A phenylalanine on a loop of bacterial acylphosphatase sat beside an arginine, offering a binder an aromatic ring and a positive charge side by side. The rest of the site included a glycine-rich loop with exposed backbone and a helix bearing several hydrophobic side chains.

The target sequence: MVRFYFRFTGRVQGVGFRFFVAMNAERCHLTGWVKNMSDGSVTAEVQGTRVEIEKFLNLIQTGNRFVRVDEIEKEERPYEENEKRFHVRY

The starting design, a 63-residue minibinder: QRPPTADELMREARRFFGAMLPGLPRELRRRAFEEFMEQGRGYPEDFRRRFRAWLRRRLGLDV

The predicted pose of the binder on its target:
Amino acid sequence: MVRFYFRFTGRVQGVGFRFFVAMNAERCHLTGWVKNMSDGSVTAEVQGTRVEIEKFLNLIQTGNRFVRVDEIEKEERPYEENEKRFHVRY
Amino acid sequence: QRPPTADELMREARRFFGAMLPGLPRELRRRAFEEFMEQGRGYPEDFRRRFRAWLRRRLGLDV
Repeated sequence: MVRFYFRFTGRVQGVGFRFFVAMNAERCHLTGWVKNMSDGSVTAEVQGTRVEIEKFLNLIQTGNRFVRVDEIEKEERPYEENEKRFHVRY
Repeated sequence: QRPPTADELMREARRFFGAMLPGLPRELRRRAFEEFMEQGRGYPEDFRRRFRAWLRRRLGLDV
């Protein structure tokens, strides 16, 4: 079980991306959060297996006219053993 | 390449949002919709009108 912080840049705010991230994280059995940032980026922390996280990343980057992810910053973070859900933060 | 037509936008929007929004709590559905319409002010008015109507019918949103 691992935890990563992600920062997504591109056309990622105002196009449903936060909600798309949350839906796919739930489908991949990940816990964590996702949030819009004032600089136009979207950030998230997700935790689960490496396999589930890779599947999640593929899903959020594929087949979408409205969302364009230009860059993904990634940083490992400490695992949160009591986290049970994935949340959209405001 | 060339700008999308209203029909192309409708097809892709219905696919994207139709799959996503039912998995969200009702209050988040409204917020997701409001953000889409605000960001999409540059899309054709025919698309915007049709998409608002589609969401109102399919997902029960008061928009």

The binder's first helix lay against the target's R65, F66 and F20, while its second ran past the target's F19, R18 and G14–G16 loop. All structures and outcomes here were computed, with no affinity measurements behind them. Each round altered the template, meaning the best design up to that point.

Round 1 made F17->Y and G23->F in the binder's first helix. F17 had only grazed the target's V15, and G23 had no lasting contact. The variant outperformed the start in silico and became the template. Y17 hydrogen-bonded to the backbone of target V15 and rested against V15 and F66, while F23 reached target M23 and R27. Either the added hydroxyl or the added ring could explain the gain.

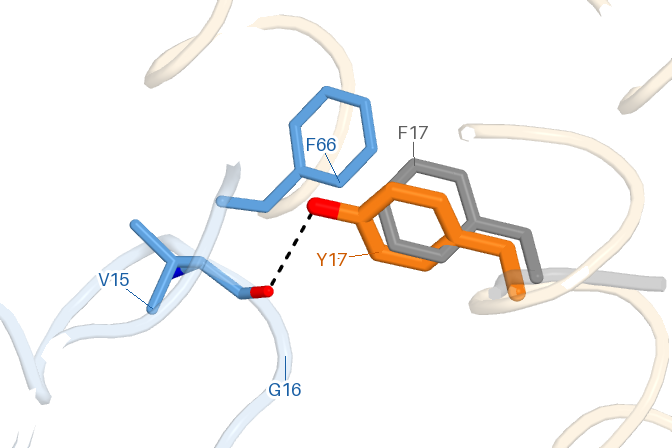
F17->Y beside target V15, G16 and F66, with the old side chain gray, the new one orange and target residues blue. Only one of the repeated predictions is pictured each time, with dashes for its possible hydrogen bonds; the description keeps to bonds found in a majority of the models.

Round 2 combined Y17->R with Q39->A in the second helix. Y17 had bonded to target V15, and Q39 had leaned on target G14 and V15. The pair underperformed badly in silico, and no reliable pose emerged. Losing the tyrosine's ring and hydroxyl was a plausible cause, though this round could not separate the substitutions.

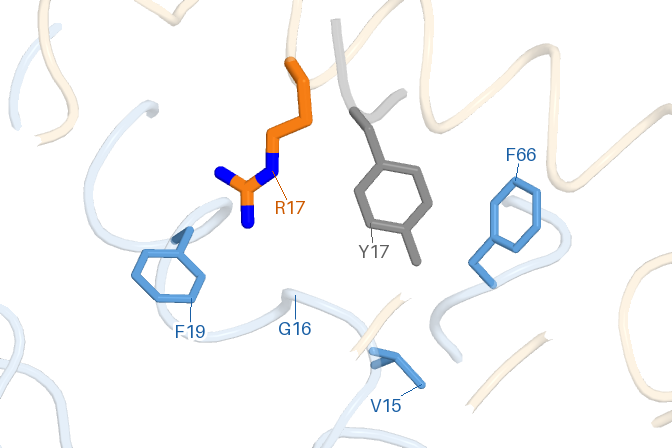
Y17->R laid onto the template's pose, near target V15, G16, F19 and F66.

In round 3, F16->R accompanied F23->Y. F16 had nestled among target F20, N64, F66 and V67, and F23 had covered target M23 and R27. In silico, the variant underperformed by a wide margin. Its placement was uncertain, perhaps because a charged arginine suited that largely hydrophobic pocket poorly.

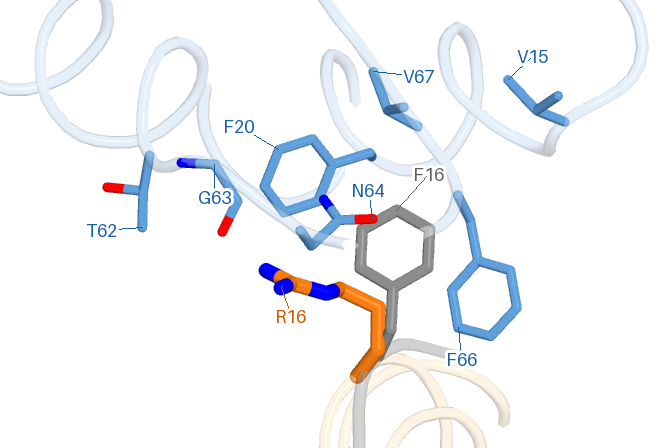
F16->R laid onto the template's pose, among target F20, N64, F66 and V67.

Round 4 tried E12->S and A32->G. E12 had formed a salt bridge with target R65 and touched F66, while A32 had met target F19. This design heavily underperformed in silico and could not be placed with confidence. Serine lacks the charge for a salt bridge and glycine tends to loosen helices, so either may have hurt.

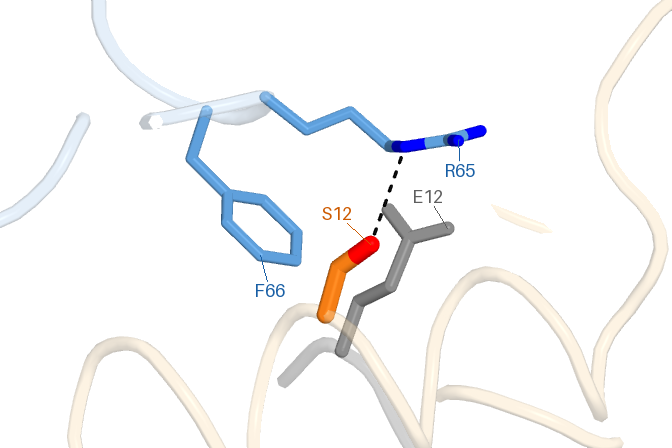
E12->S beside target R65 and F66.

Round 5 made a single substitution, E38->R, at a second-helix position with no persistent target contact. It performed about level with the template in silico and was not kept. R38 also stayed clear of the target, which probably explained why reversing the charge mattered so little, although binder Y43 gained a hydrogen bond to the backbone of target R65.

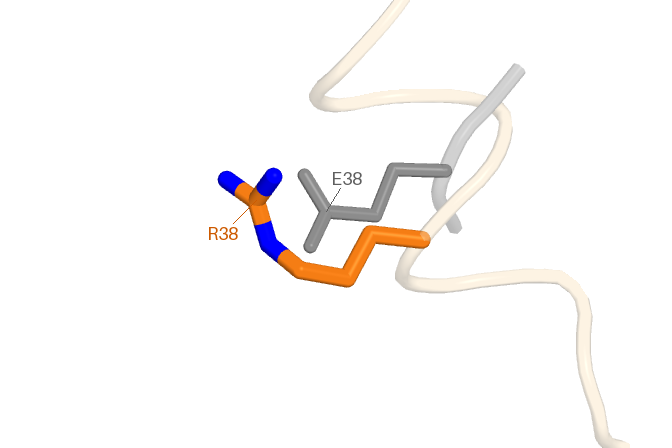
E38->R, with no target residue close enough to draw.

Round 6 paired F16->R with Y43->I. Both old rings had touched target F66, F16 from the pocket and Y43 from a binder loop. The result underperformed severely in silico. Without a trustworthy pose, the loss of aromatic surface around F66 was only a likely explanation.

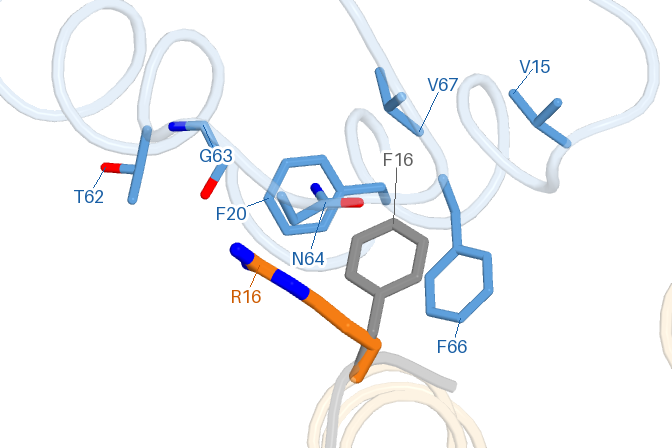
F16->R overlaid on the template's pose, with target F20, N64, F66 and V67.

Round 7 tested Q39->A alone, shortening the side chain that had lain against target G14 and V15. It outperformed the template in silico by a large margin and was carried forward. A39 still touched V15, and its backbone now hydrogen-bonded to that of G14. Binder E35 also settled against target G14 and G16, bonding to the G16 backbone. The smaller residue apparently let the helix approach the loop more closely, which also pointed to Y17->R as the trouble in round 2.

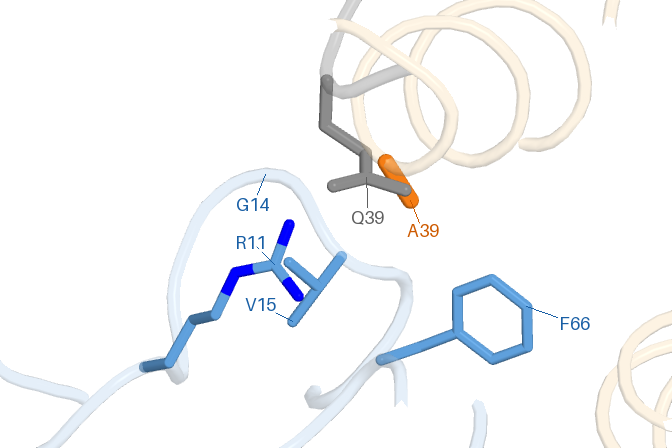
Q39->A near target R11, G14, V15 and F66.

Round 8 brought L9->M and A19->S to the first helix, where L9 had touched target R65 and A19 had skimmed target M23. In silico, the pair greatly underperformed. The contacts were essentially unchanged and did not explain the drop.

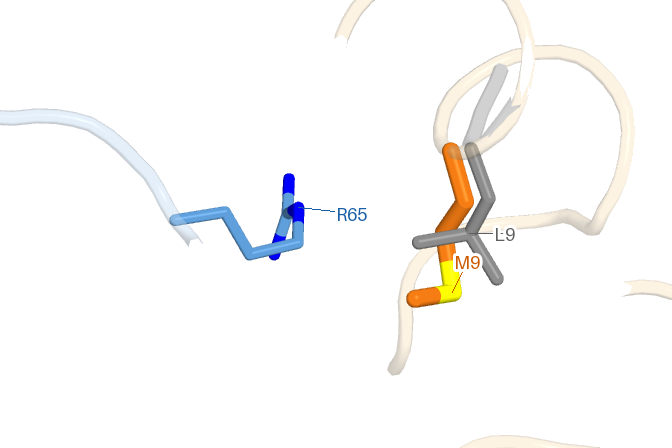
L9->M beside target R65.

Round 9 made A19->M and G40->V. A19 had only just reached target M23, and G40, in the second helix, had no regular partner. The variant strongly outperformed the template in silico and replaced it. M19 now pressed against target M23 and V40 against target F66, while binder E35 gained a hydrogen bond to the backbone of target V15. Both larger side chains probably filled gaps beside hydrophobic surface, but neither was tested alone.

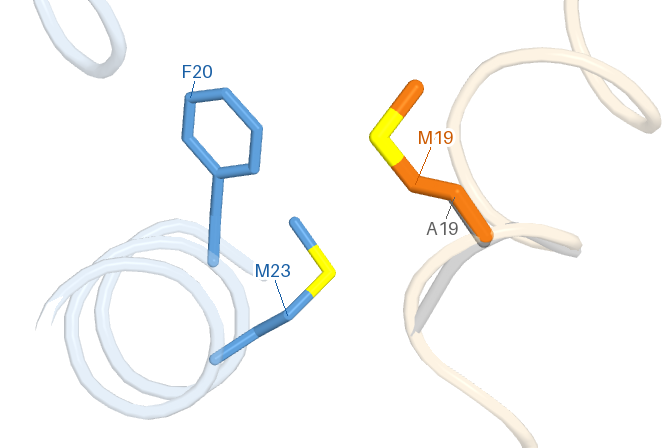
A19->M near target F20 and M23.

Round 10 made M20->I, at a first-helix position that had spanned target F19, F20 and M23. This one change underperformed sharply in silico. I20 kept both phenylalanine contacts but lost M23, suggesting that a shorter, branched side chain could not match methionine's flexible reach.

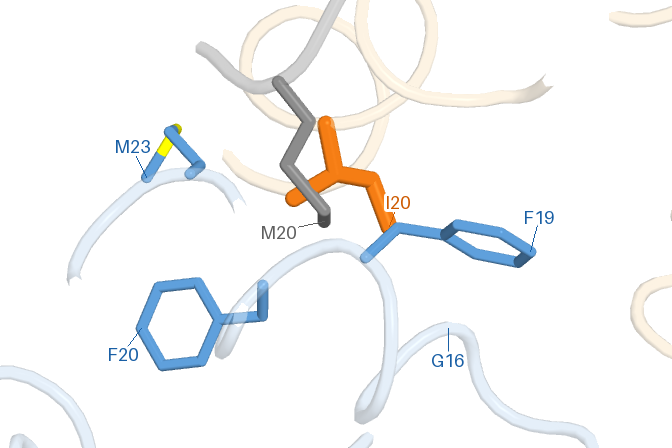
M20->I among target G16, F19, F20 and M23.

Round 11 joined P4->D to F16->T. P4, in the binder's opening loop, had rested on target R65, and F16 had filled the pocket beside target F66. The design underperformed substantially in silico. D4 formed a salt bridge with R65, but binder E12 lost its own. T16 bonded to the backbone of target G63 yet no longer reached F66 or V67, and binder Y17 lost its bond to target V15. The new polar contacts seemed a poor trade.

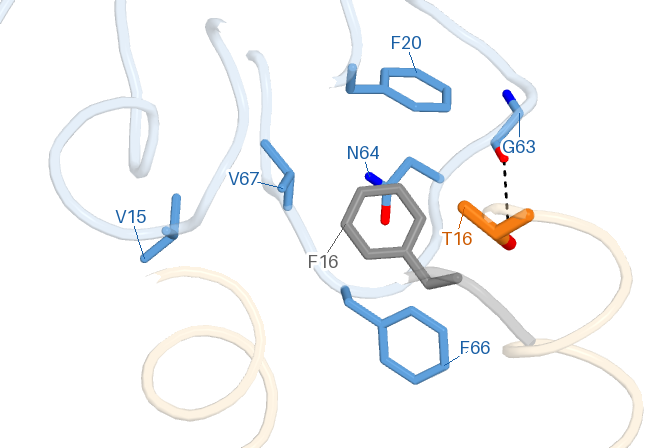
F16->T near target F20, G63, N64, F66 and V67.

Round 12 tried F23->M and E35->T. F23 had lain across target M23 and R27, while E35 had bonded to the backbone of target V15 and G16 and formed a salt bridge with R18. The variant underperformed badly in silico, leaving its pose unresolved. Threonine, short and neutral, probably could not reproduce that network, though the missing ring may also have counted.

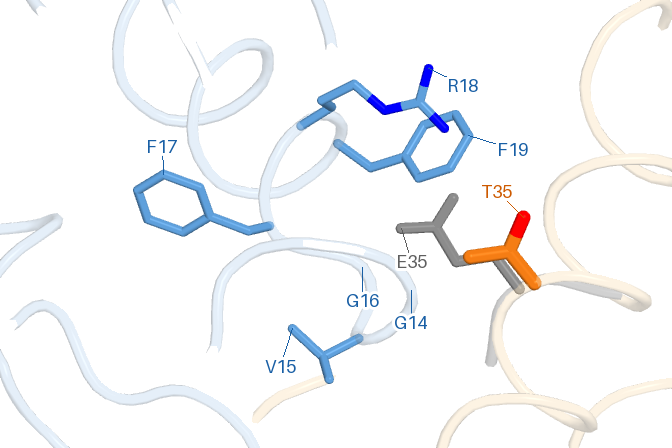
E35->T laid onto the template's pose, beside target G14 through F19.

In round 13, E12->N and E35->M replaced the glutamates paired with target R65 and R18, respectively. In silico, this combination underperformed by a long way. No dependable pose was found, possibly because neither replacement could balance an arginine's charge.

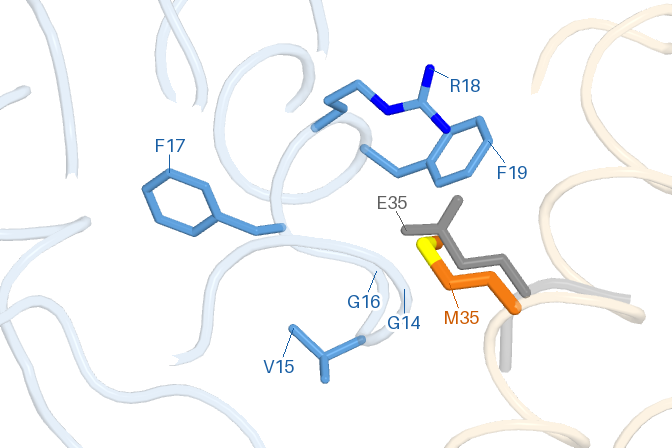
E35->M laid onto the template's pose, beside target G14 through F19.

Round 14 combined F16->R with F23->P, changing the ring in the pocket and the ring over target M23 and R27. The design underperformed heavily in silico, and the binder shifted. R16 touched target N64 and bonded to the T62 backbone, P23 made no lasting contact, and binder Y17 left target V15 for F20. A vacated pocket and a helix-disrupting proline were both plausible causes.

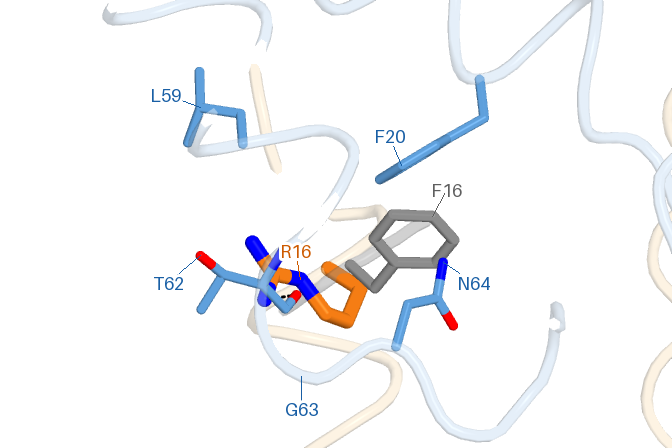
F16->R with the old binder laid onto the new pose, near target F20, L59, T62, G63 and N64.

Round 15 made F16->Q and M19->A. F16 had contacted target F20, N64, F66 and V67, and M19 had met target M23. Together they greatly underperformed in silico. Q16 kept only N64 and added a bond to the backbone of target G63, while A19 merely brushed target R27. Binder Y17 again let go of target V15. Lost hydrophobic contact at either position could have been responsible.

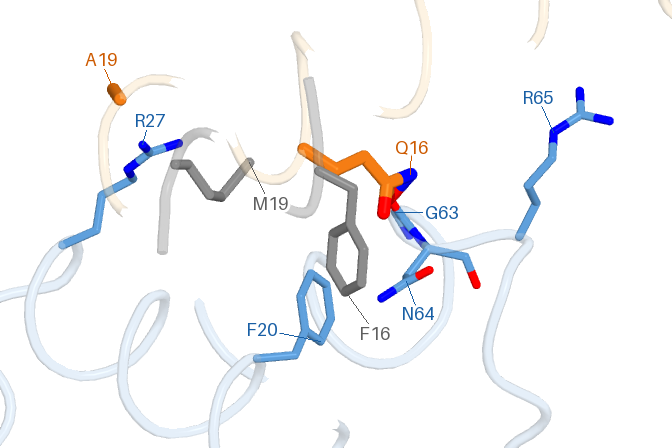
F16->Q and M19->A with the old binder laid onto the new pose, near target F20, R27, G63, N64 and R65.

Round 16 introduced A13->V and A39->E. A13 had sat against target F66, and A39 had touched target V15 while its backbone bonded to R11 and G14. The variant underperformed severely in silico and had no convincing pose. Larger side chains may have crowded either close approach.

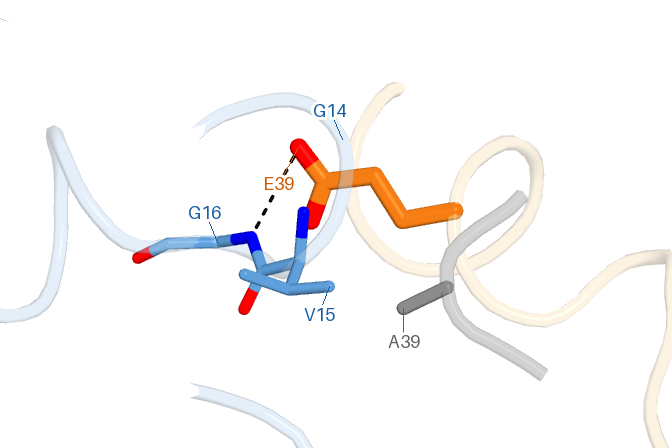
A39->E beside target G14, V15 and G16.

Round 17 tested E12->D and E35->Y. E12 had paired with target R65, and E35 with target R18 and the glycine-rich loop. In silico, the design underperformed by a wide margin, and its placement was unclear. Aspartate kept the charge with less reach, whereas tyrosine put a bulky neutral ring in place of a carboxylate, so either could have upset the fit.

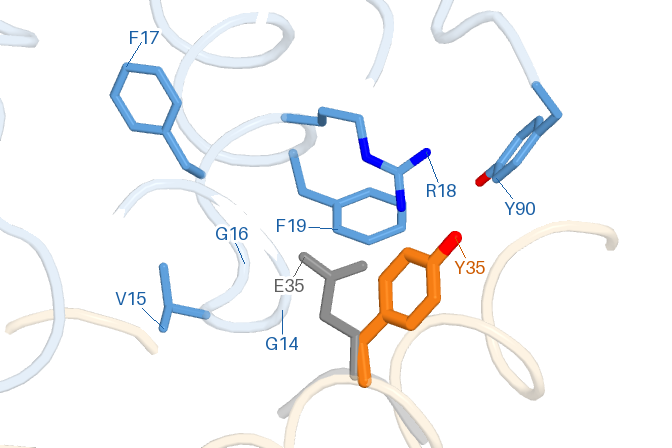
E35->Y laid onto the template's pose, near target G14 through F19 and Y90.

The best design was the template from round 9, carrying F17->Y, A19->M, G23->F, Q39->A and G40->V. It far outperformed the start in silico, with a confidently predicted interface.

Its sequence: QRPPTADELMREARRFYGMMLPFLPRELRRRAFEEFMEAVRGYPEDFRRRFRAWLRRRLGLDV

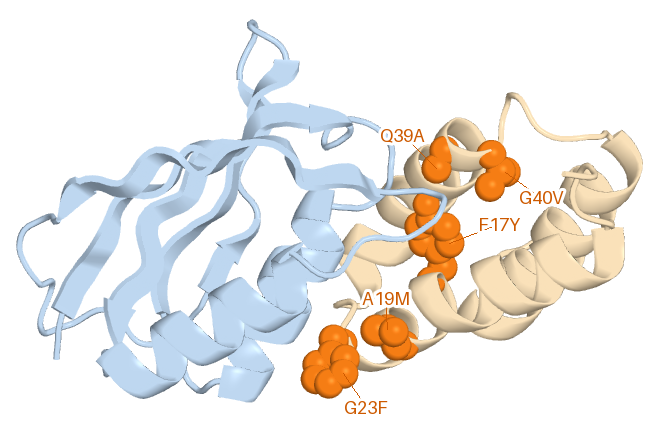
The whole final complex, with the target pale blue, the binder pale orange and side chains that differ from the start as orange spheres.

Against this target, the predictions favored a broad hydrophobic face. Binder F16 filled the pocket formed by target F20, N64, F66 and V67, with binder A13, V40 and Y43 gathered around F66. Along the target helix, they favored long or aromatic side chains, with binder M19, M20 and F23 all reaching target M23. At the glycine-rich loop, they favored a small residue at binder position 39 and partners for the exposed backbone: tyrosine at 17 and glutamate at 35. That glutamate also paired with target R18, as binder E12 did with target R65.

The predictions disfavored isoleucine at binder position 20, and every variant that put a polar residue at 16 or replaced the glutamate at 12 or 35. Of these preferences, only those at 20 and 39 rested on single substitutions, and the others were inferred from paired changes and modelled contacts.